# Design review: a minibinder for a bacterial DUF721 domain-containing protein

Target sequence: MKGRYDYHMKADRLSGVIEAVIGSLGLTPKYHGWQVVTNWSDIVGQQVAKTATAIRFDNETLYVAVADDAWRQELVMQNDSILDKIHQYSYGRVVKRLRFVRGEKG

Starting binder, 74 residues: QSEKRKKLIRKLKKLLKELERMEKTVSGDFKAEARILIPIIESILEDGSSEEMMEKLLKLLKKFVKYFEKYFDQ

Folding the sequences together gives this model.
């Protein structure tokens, strides 16, 4: 069984190296913002995540795509609550604003 | 100067493609890191960053790909 490890070694050394290089380039806020995008469902929970997807982070703003207009209005009203959830993660503090955008067609 | 920059951009683009391939085939922390790094590299390629920044980023990406190949793909 040599296989495919879907293991998690946690790769702490790799993360440390990545963070050090990212920091030396002045890119830490960008790295942390995209970390929020990647961890979105863990941060906001399945109920929100199935209707809204973080798609981009730019200039302290997290962009969240929502296909359903009723859900988009609901999530706009929950803005501060969602920001509070994001801020529970140390890397999430870089997110200062949320922008809920129509996420499907264009 | 201009030629060195073009070479760095080509190398970064090649490694970006490799990182995108890895992101689609792996799971766990490597997938999470790849998802974070891909848009950052795209931004750097788009903005025309300094040669120094591109060199440092290239070194990071080579280490990332080598680490993956050593411990996870083979």
């Amino acid at each position: 069984m040599k296989g495919r490890y879907d293991y998690h070694m946690k790769a702490d050394r790799l993360s440390g190296v990545i963070e050090a290089v990212i920091g030396s380039l002045g890119l830490t806020p960008k790295y942390h913002g995209w970390q929020v995008v990647t961890n979105w469902s863990d941060i906001v929970g399945q109920q929100v995540a199935k209707t809204a997807t973080a798609i981009r982070f730019d200039n302290e703003t997290l962009y969240v795509a929502v296909a359903d207009d009723a859900w988009r209005q609901e999530l706009v009203m929950q803005n501060d609550s969602i920001l509070d959830k994001i801020h529970q993660y140390s890397y999430g503090r870089v997110v200062k604003r949320l922008r809920f955008v129509r996420g499907e067609k264009g | 100067q201009s030629e060195k920059r073009k070479k760095l951009i080509r190398k970064l683009k090649k490694l970006l493609k490799e990182l995108e391939r890895m992101e689609k085939t792996v799971s766990g922390d490597f997938k999470a890191e790849a998802r974070i790094l891909i848009p950052i590299i795209e931004s750097i390629l788009e903005d025309g960053s300094s040669e120094e920044m591109m060199e440092k980023l290239l070194k990071l990406l080579k280490k990332f790909v080598k680490y993956f190949e050593k411990y996870f793909d083979q």

The site on this DUF721 protein is helical. The target offers a hydrophobic stretch (L14, I18, V21, I22, L25) beside a more polar and aromatic one (K30, Y31, W34, Q35, T38), and the binder meets them with helices 2 and 3. All structures and effects on binding here are a prediction model's estimates, presumably reasonable but not measured.

Each variant is built on, and compared with, the best design so far, called the reference. Residues belong to the binder unless identified as the target's.

1. The changes are F30→W and F72→Y, and predicted binding is about level with the start. W30 rests on target L14 as phenylalanine does, suggesting room for a larger ring. Position 72 has no stable target contact either way. The starting design remains the reference.

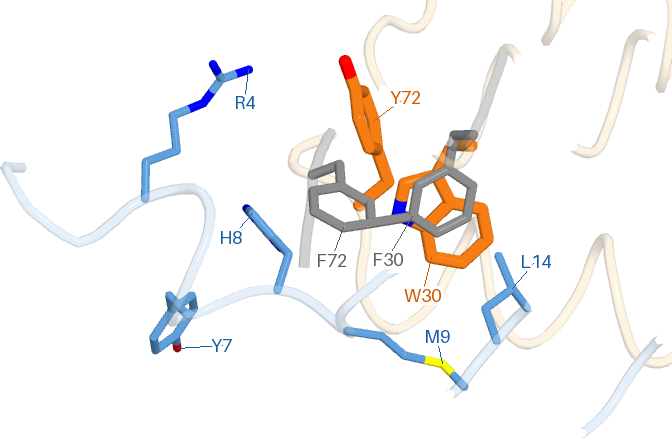
F30→W and F72→Y, with old side chains gray, new ones orange, and target R4, Y7, H8, M9 and L14 blue. In every panel, a dashed line is a polar contact in that particular model; the text goes by what most predictions agree on, which may be fewer bonds.

2. D29→N with L37→F, compared with the reference, is predicted to reduce affinity. N29 settles against target A11, and F37 reaches target I22 as well as I18. These added contacts do not explain the loss, and neither change is kept.

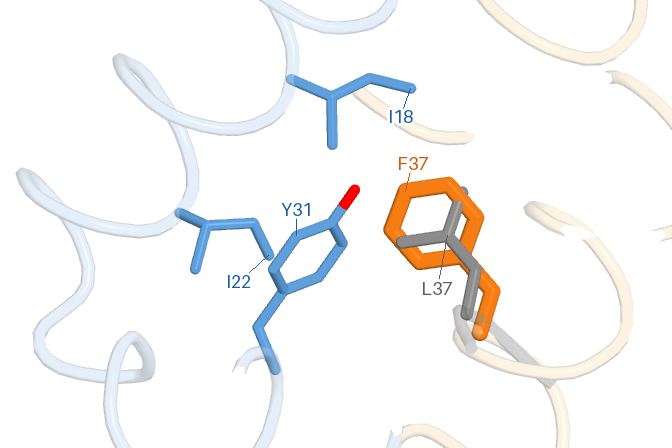
L37→F with target I18, I22 and Y31.

3. Carrying G28→N and P39→S, the binder is severely impaired in modelled binding, with no reliable placement on the target. In the reference, P39 lies against target W34, while loop residue G28 has no steady partner. Either that packing or the backbone shape set by glycine and proline may matter.

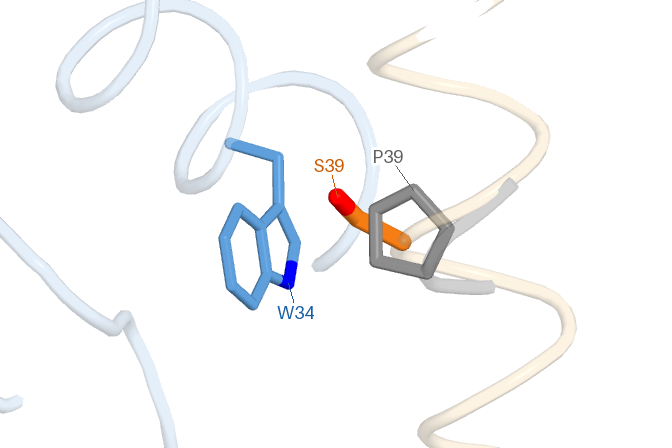
P39→S with target W34.

4. I'd call S27→N with F64→I neutral for predicted binding. Position 27 makes no lasting contact, and I64 meets target L14 and I18 just as the ring does, so position 64 apparently need not be aromatic. The reference stands.

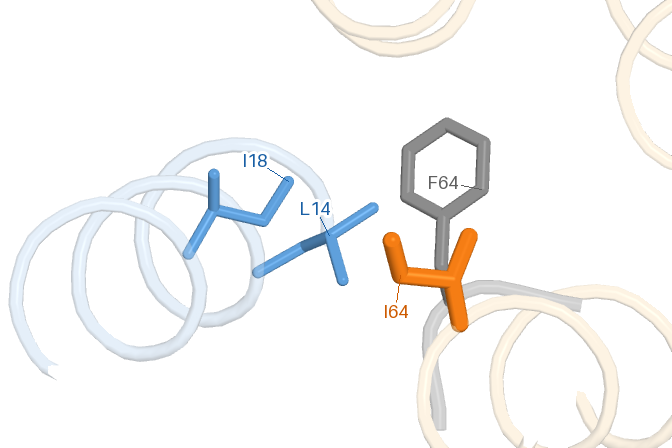
F64→I with target L14 and I18.

5. The changes are A32→K and F72→I, and predicted binding improves. Alanine only grazes target T38, whereas the longer lysine packs against it. Position 72 still lacks a steady contact, making K32 the likelier contributor, although the two are not separated. Both enter the reference.

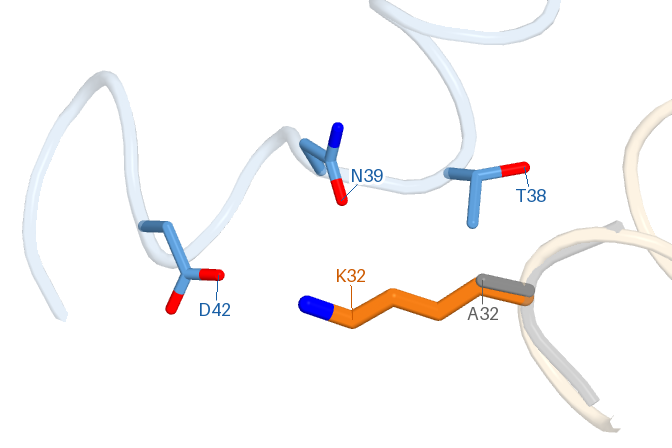
A32→K with target T38, N39 and D42.

6. S27→L with Q74→D is predicted to preserve affinity. L27 finds no stable partner, and D74 only brushes target K10 despite their opposite charges. These loop changes seem too peripheral to matter and are dropped.

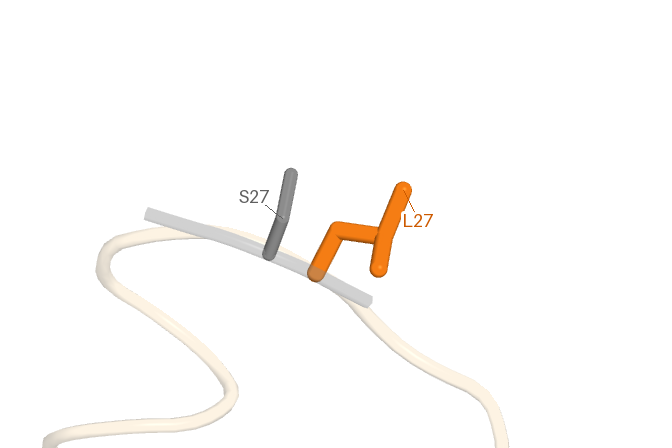
S27→L, with no target residue near enough to draw.

7. Carrying L60→G and F64→V, the binder improves in computed binding. Position 60 gives up its packing on target I18 and V21, and V64 keeps target I18 but loses L14. Meanwhile E33, L37 and Y67 gain contacts with target L14, I22 and V17, respectively. Less bulk on helix 3 may let its neighbours settle closer. This becomes the reference.

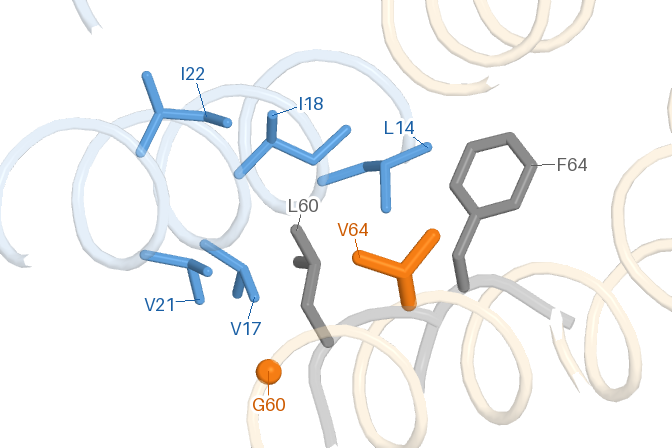
L60→G and F64→V with target L14, V17, I18, V21 and I22.

8. I'd call E33→F with I36→S a predicted winner. Position 33 loses a hydrogen bond to target Y31 but lays a ring across target A11, L14, S15 and I18, a mostly nonpolar patch that plausibly suits it better than a carboxylate. S36 retains packing on target Y31, W34 and Q35 and adds a hydrogen bond to target T38. Both are carried forward and share the credit.

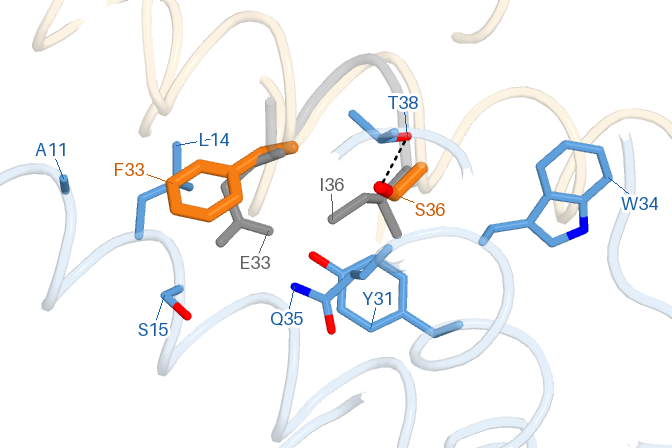
E33→F and I36→S with target A11, L14, S15, Y31, W34, Q35 and T38.

9. The changes are L57→I and Y71→I, and predicted binding improves. Leucine touches target L25, while the differently branched I57 also reaches target L27. I71 keeps tyrosine's contact with target K10, which now hydrogen-bonds to the Q74 backbone, and V64 gains target V21. Helix 3 may fit better along its length. Both changes join the reference.

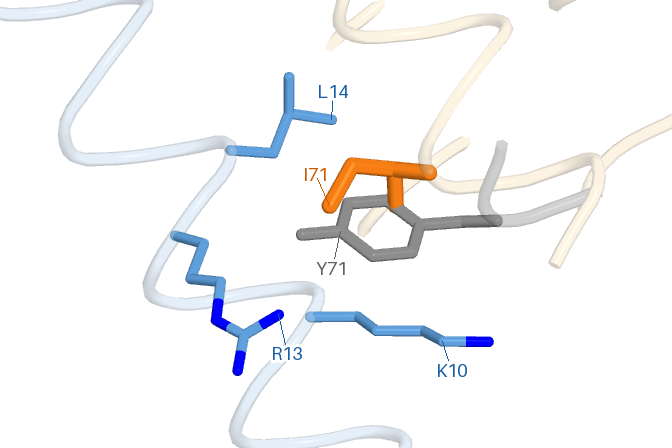
Y71→I with target K10, R13 and L14.

10. F33→Y with I71→S is predicted to leave affinity about the same. Y33 keeps the ring's packing and adds a hydrogen bond to the backbone of target A11. The short S71 barely reaches target K10, and Q74 loses its bond there. Gain and loss may cancel; neither change is kept.

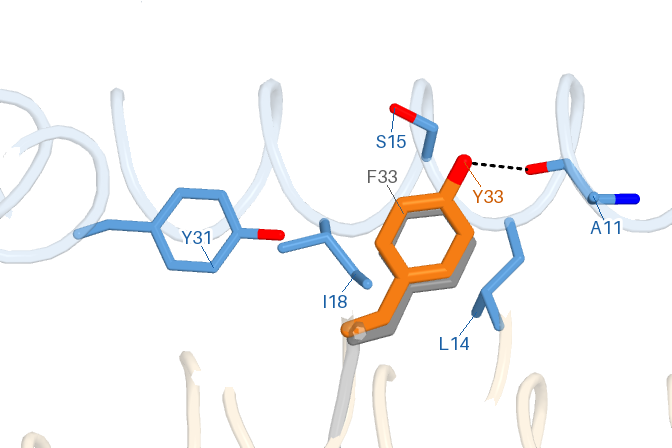
F33→Y with target A11, L14, S15, I18 and Y31.

11. Carrying D47→K and K56→R, the binder is essentially unchanged in modelled binding. Both positions start with little or no contact. K47 now forms a salt bridge with target D58, and R56 hydrogen-bonds to the backbone of target S24. Competition from water may make such links worth little. The reference stays.

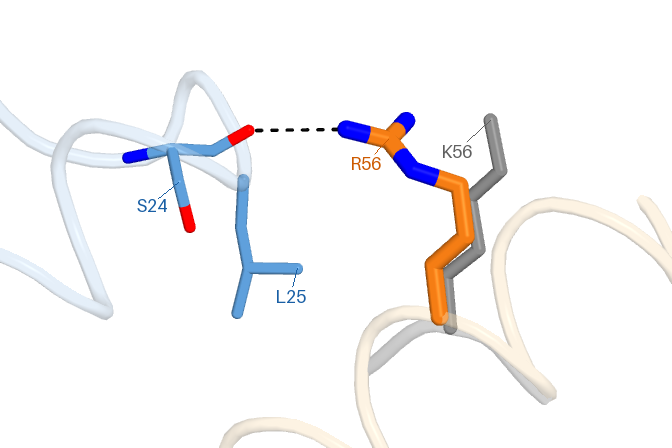
K56→R with target S24 and L25.

12. I'd call F33→R with R35→H a predicted loser by a wide margin. H35 still meets target T38, and R33 keeps target L14, S15 and I18 while losing A11. A charge on this largely nonpolar patch is the likely cost, though H35 cannot be cleared.

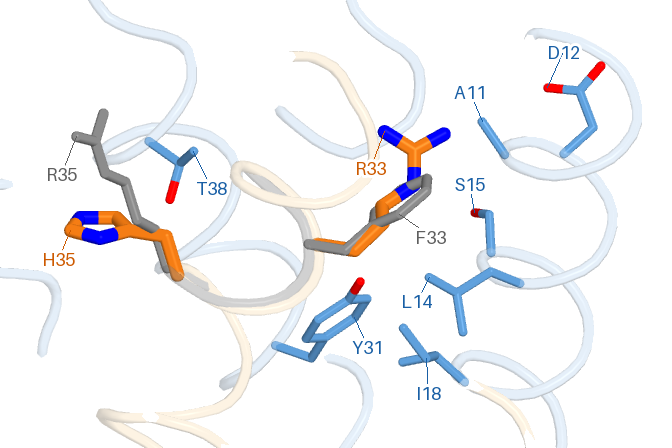
F33→R and R35→H with target A11, D12, L14, S15, I18, Y31 and T38.

13. The changes are D29→I and K56→L, and predicted binding holds level. I29 keeps both the packing and the backbone hydrogen bond with target Y7, suggesting that neither needs aspartate. L56, like lysine, only skims target L25. Neither is adopted.

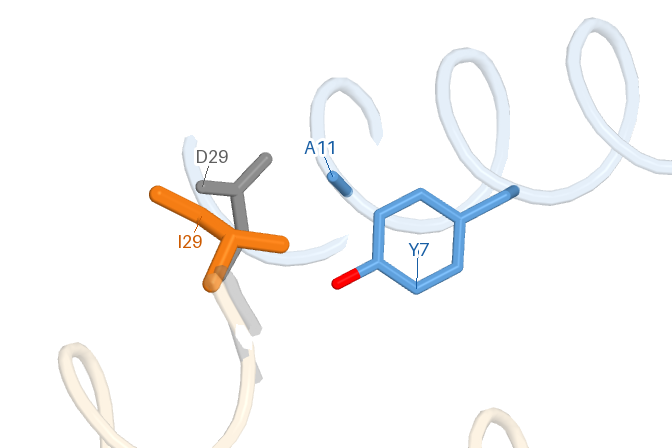
D29→I with target Y7 and A11.

14. F30→I with S36→Y is predicted to reduce affinity sharply. In the reference, F30 spans target Y7, K10, A11 and L14. I30 merely grazes the last of these, and D29 loses hold of target Y7. Y36 also forfeits the hydrogen bond to target T38, so both changes may contribute.

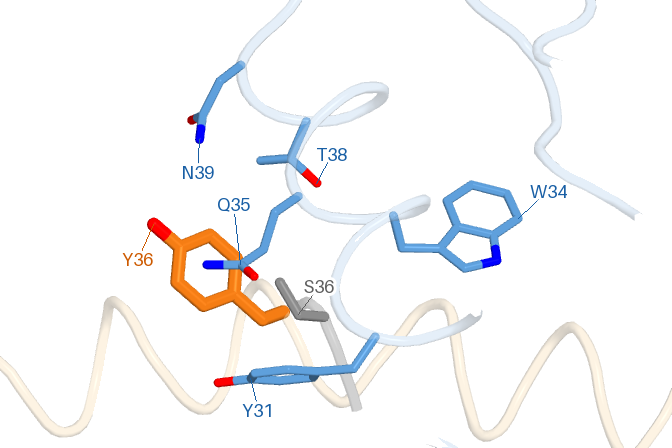
S36→Y with target Y31, W34, Q35, T38 and N39.

15. Carrying I57→N and L61→N, the binder is greatly impaired in predicted binding, and no dependable complex emerges. In the reference, I57 packs against target L25 and L27, and L61 lightly touches target V21 and I22. Polar amides probably suit this greasy surface poorly and may also unsettle the binder's fold.

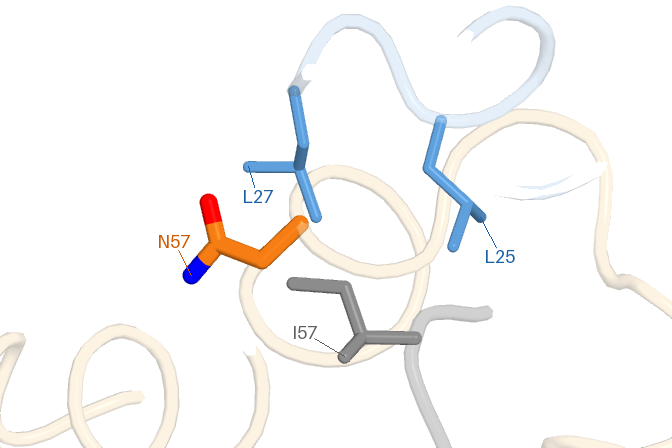
I57→N, overlaid on the reference pose, with target L25 and L27.

16. I'd call P39→N with K56→H a loser for predicted binding. N39 still touches target W34, and H56 packs more fully on target L25, but K32, S36 and L37 lose contacts with target T38, Q35 and I22, respectively. Together with variant 3, this hints that proline helps position helix 2.

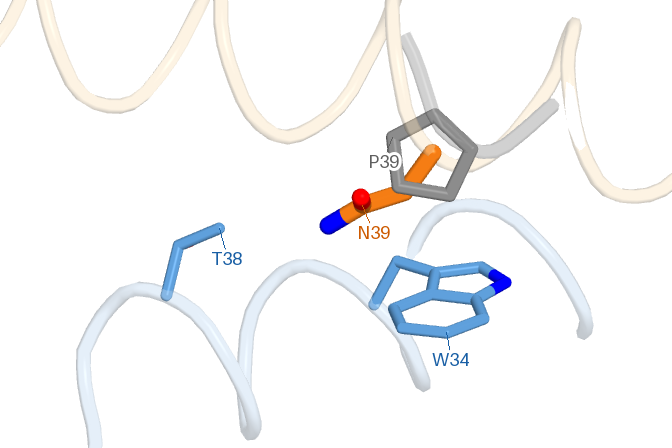
P39→N with target W34 and T38.

17. The changes are L37→R and K56→E, and predicted binding is far weaker, with no trustworthy pose. L37 normally sits against target I18, I22 and Y31, where a long, charged side chain is probably hard to accommodate. Position 56 hardly touches the target and tolerates arginine and leucine, so R37 is the stronger suspect.

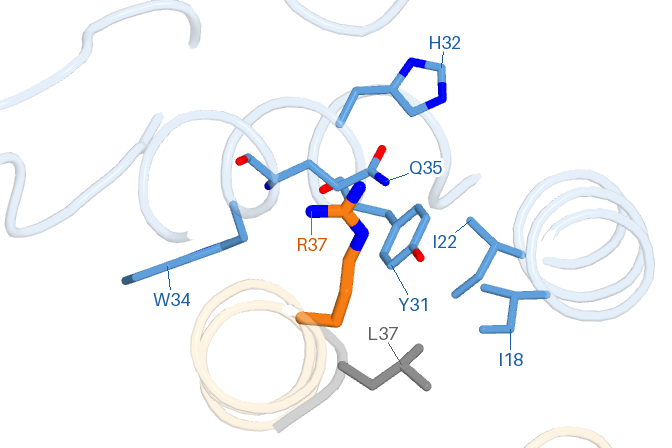
L37→R, overlaid on the reference pose, with target I18, I22, Y31, H32, W34 and Q35.

18. L37→D with I71→T is predicted to reduce affinity greatly. T71 still meets target K10, but D37 trades leucine's hydrophobic packing for a hydrogen bond to target Y31. The binder shifts, and D29 and F30 both lose target Y7. Position 37 appears to reject either charge.

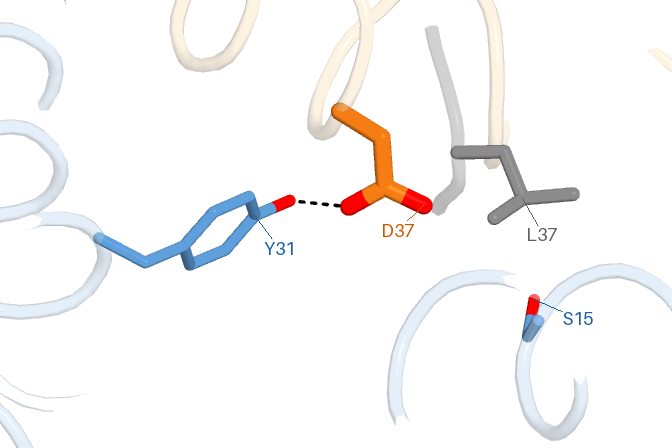
L37→D, with the reference binder overlaid on the new pose, beside target S15 and Y31.

19. Carrying D29→M and F30→V, the binder is strongly impaired in computed binding. M29 packs on target Y7 and A11 but loses the backbone hydrogen bond, and V30 retains only a glancing contact with target L14. Since position 29 tolerates isoleucine, the missing ring is the likelier cause. The reference is retained.

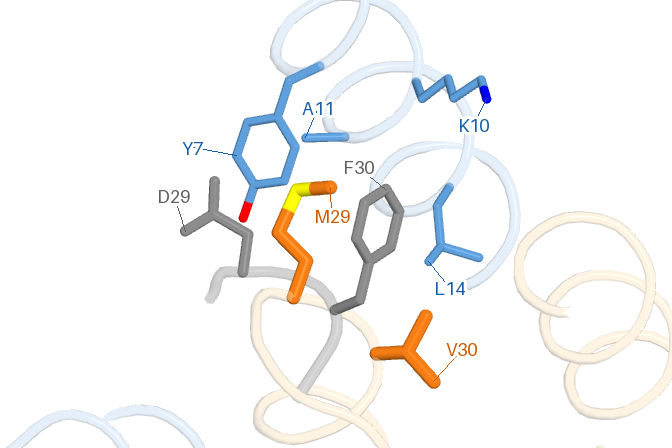
D29→M and F30→V with target Y7, K10, A11 and L14.

The best design overall is variant 9, predicted to bind far better than the start. It carries A32→K, E33→F, I36→S, L57→I, L60→G, F64→V, Y71→I and F72→I.

Final sequence: QSEKRKKLIRKLKKLLKELERMEKTVSGDFKKFARSLIPIIESILEDGSSEEMMEKILKGLKKVVKYFEKIIDQ

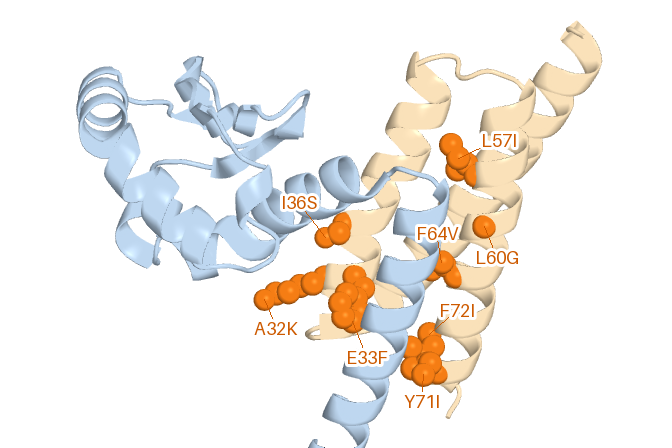
The final complex, with the target pale blue, the binder pale orange, and side chains that differ from the start as orange spheres.

Because every variant pairs two changes, preferences at single positions are inferences. The predictions favor a hydrophobic centre on helix 2: aromatic rings at 30 and 33 over the target helix running from Y7 to I18, and leucine at 37 against target I18, I22 and Y31. Beside it they favor P39 on target W34, a small hydrogen-bonding residue at 36 for target T38, and lysine at 32, which in the final model hydrogen-bonds to target N39 and forms a salt bridge with target D42.

On helix 3, the predictions favor isoleucine at 57 and 71 and reduced bulk at 60 and 64, with Y67 lying across target R13, L14 and V17. Extra polar links from 47 and 56 bring no evident gain. The changes to avoid are a charge at 33 or 37, a ring at 37, smaller branched side chains at 30, polar replacements at 57 and 61 together, and loss of the proline at 39.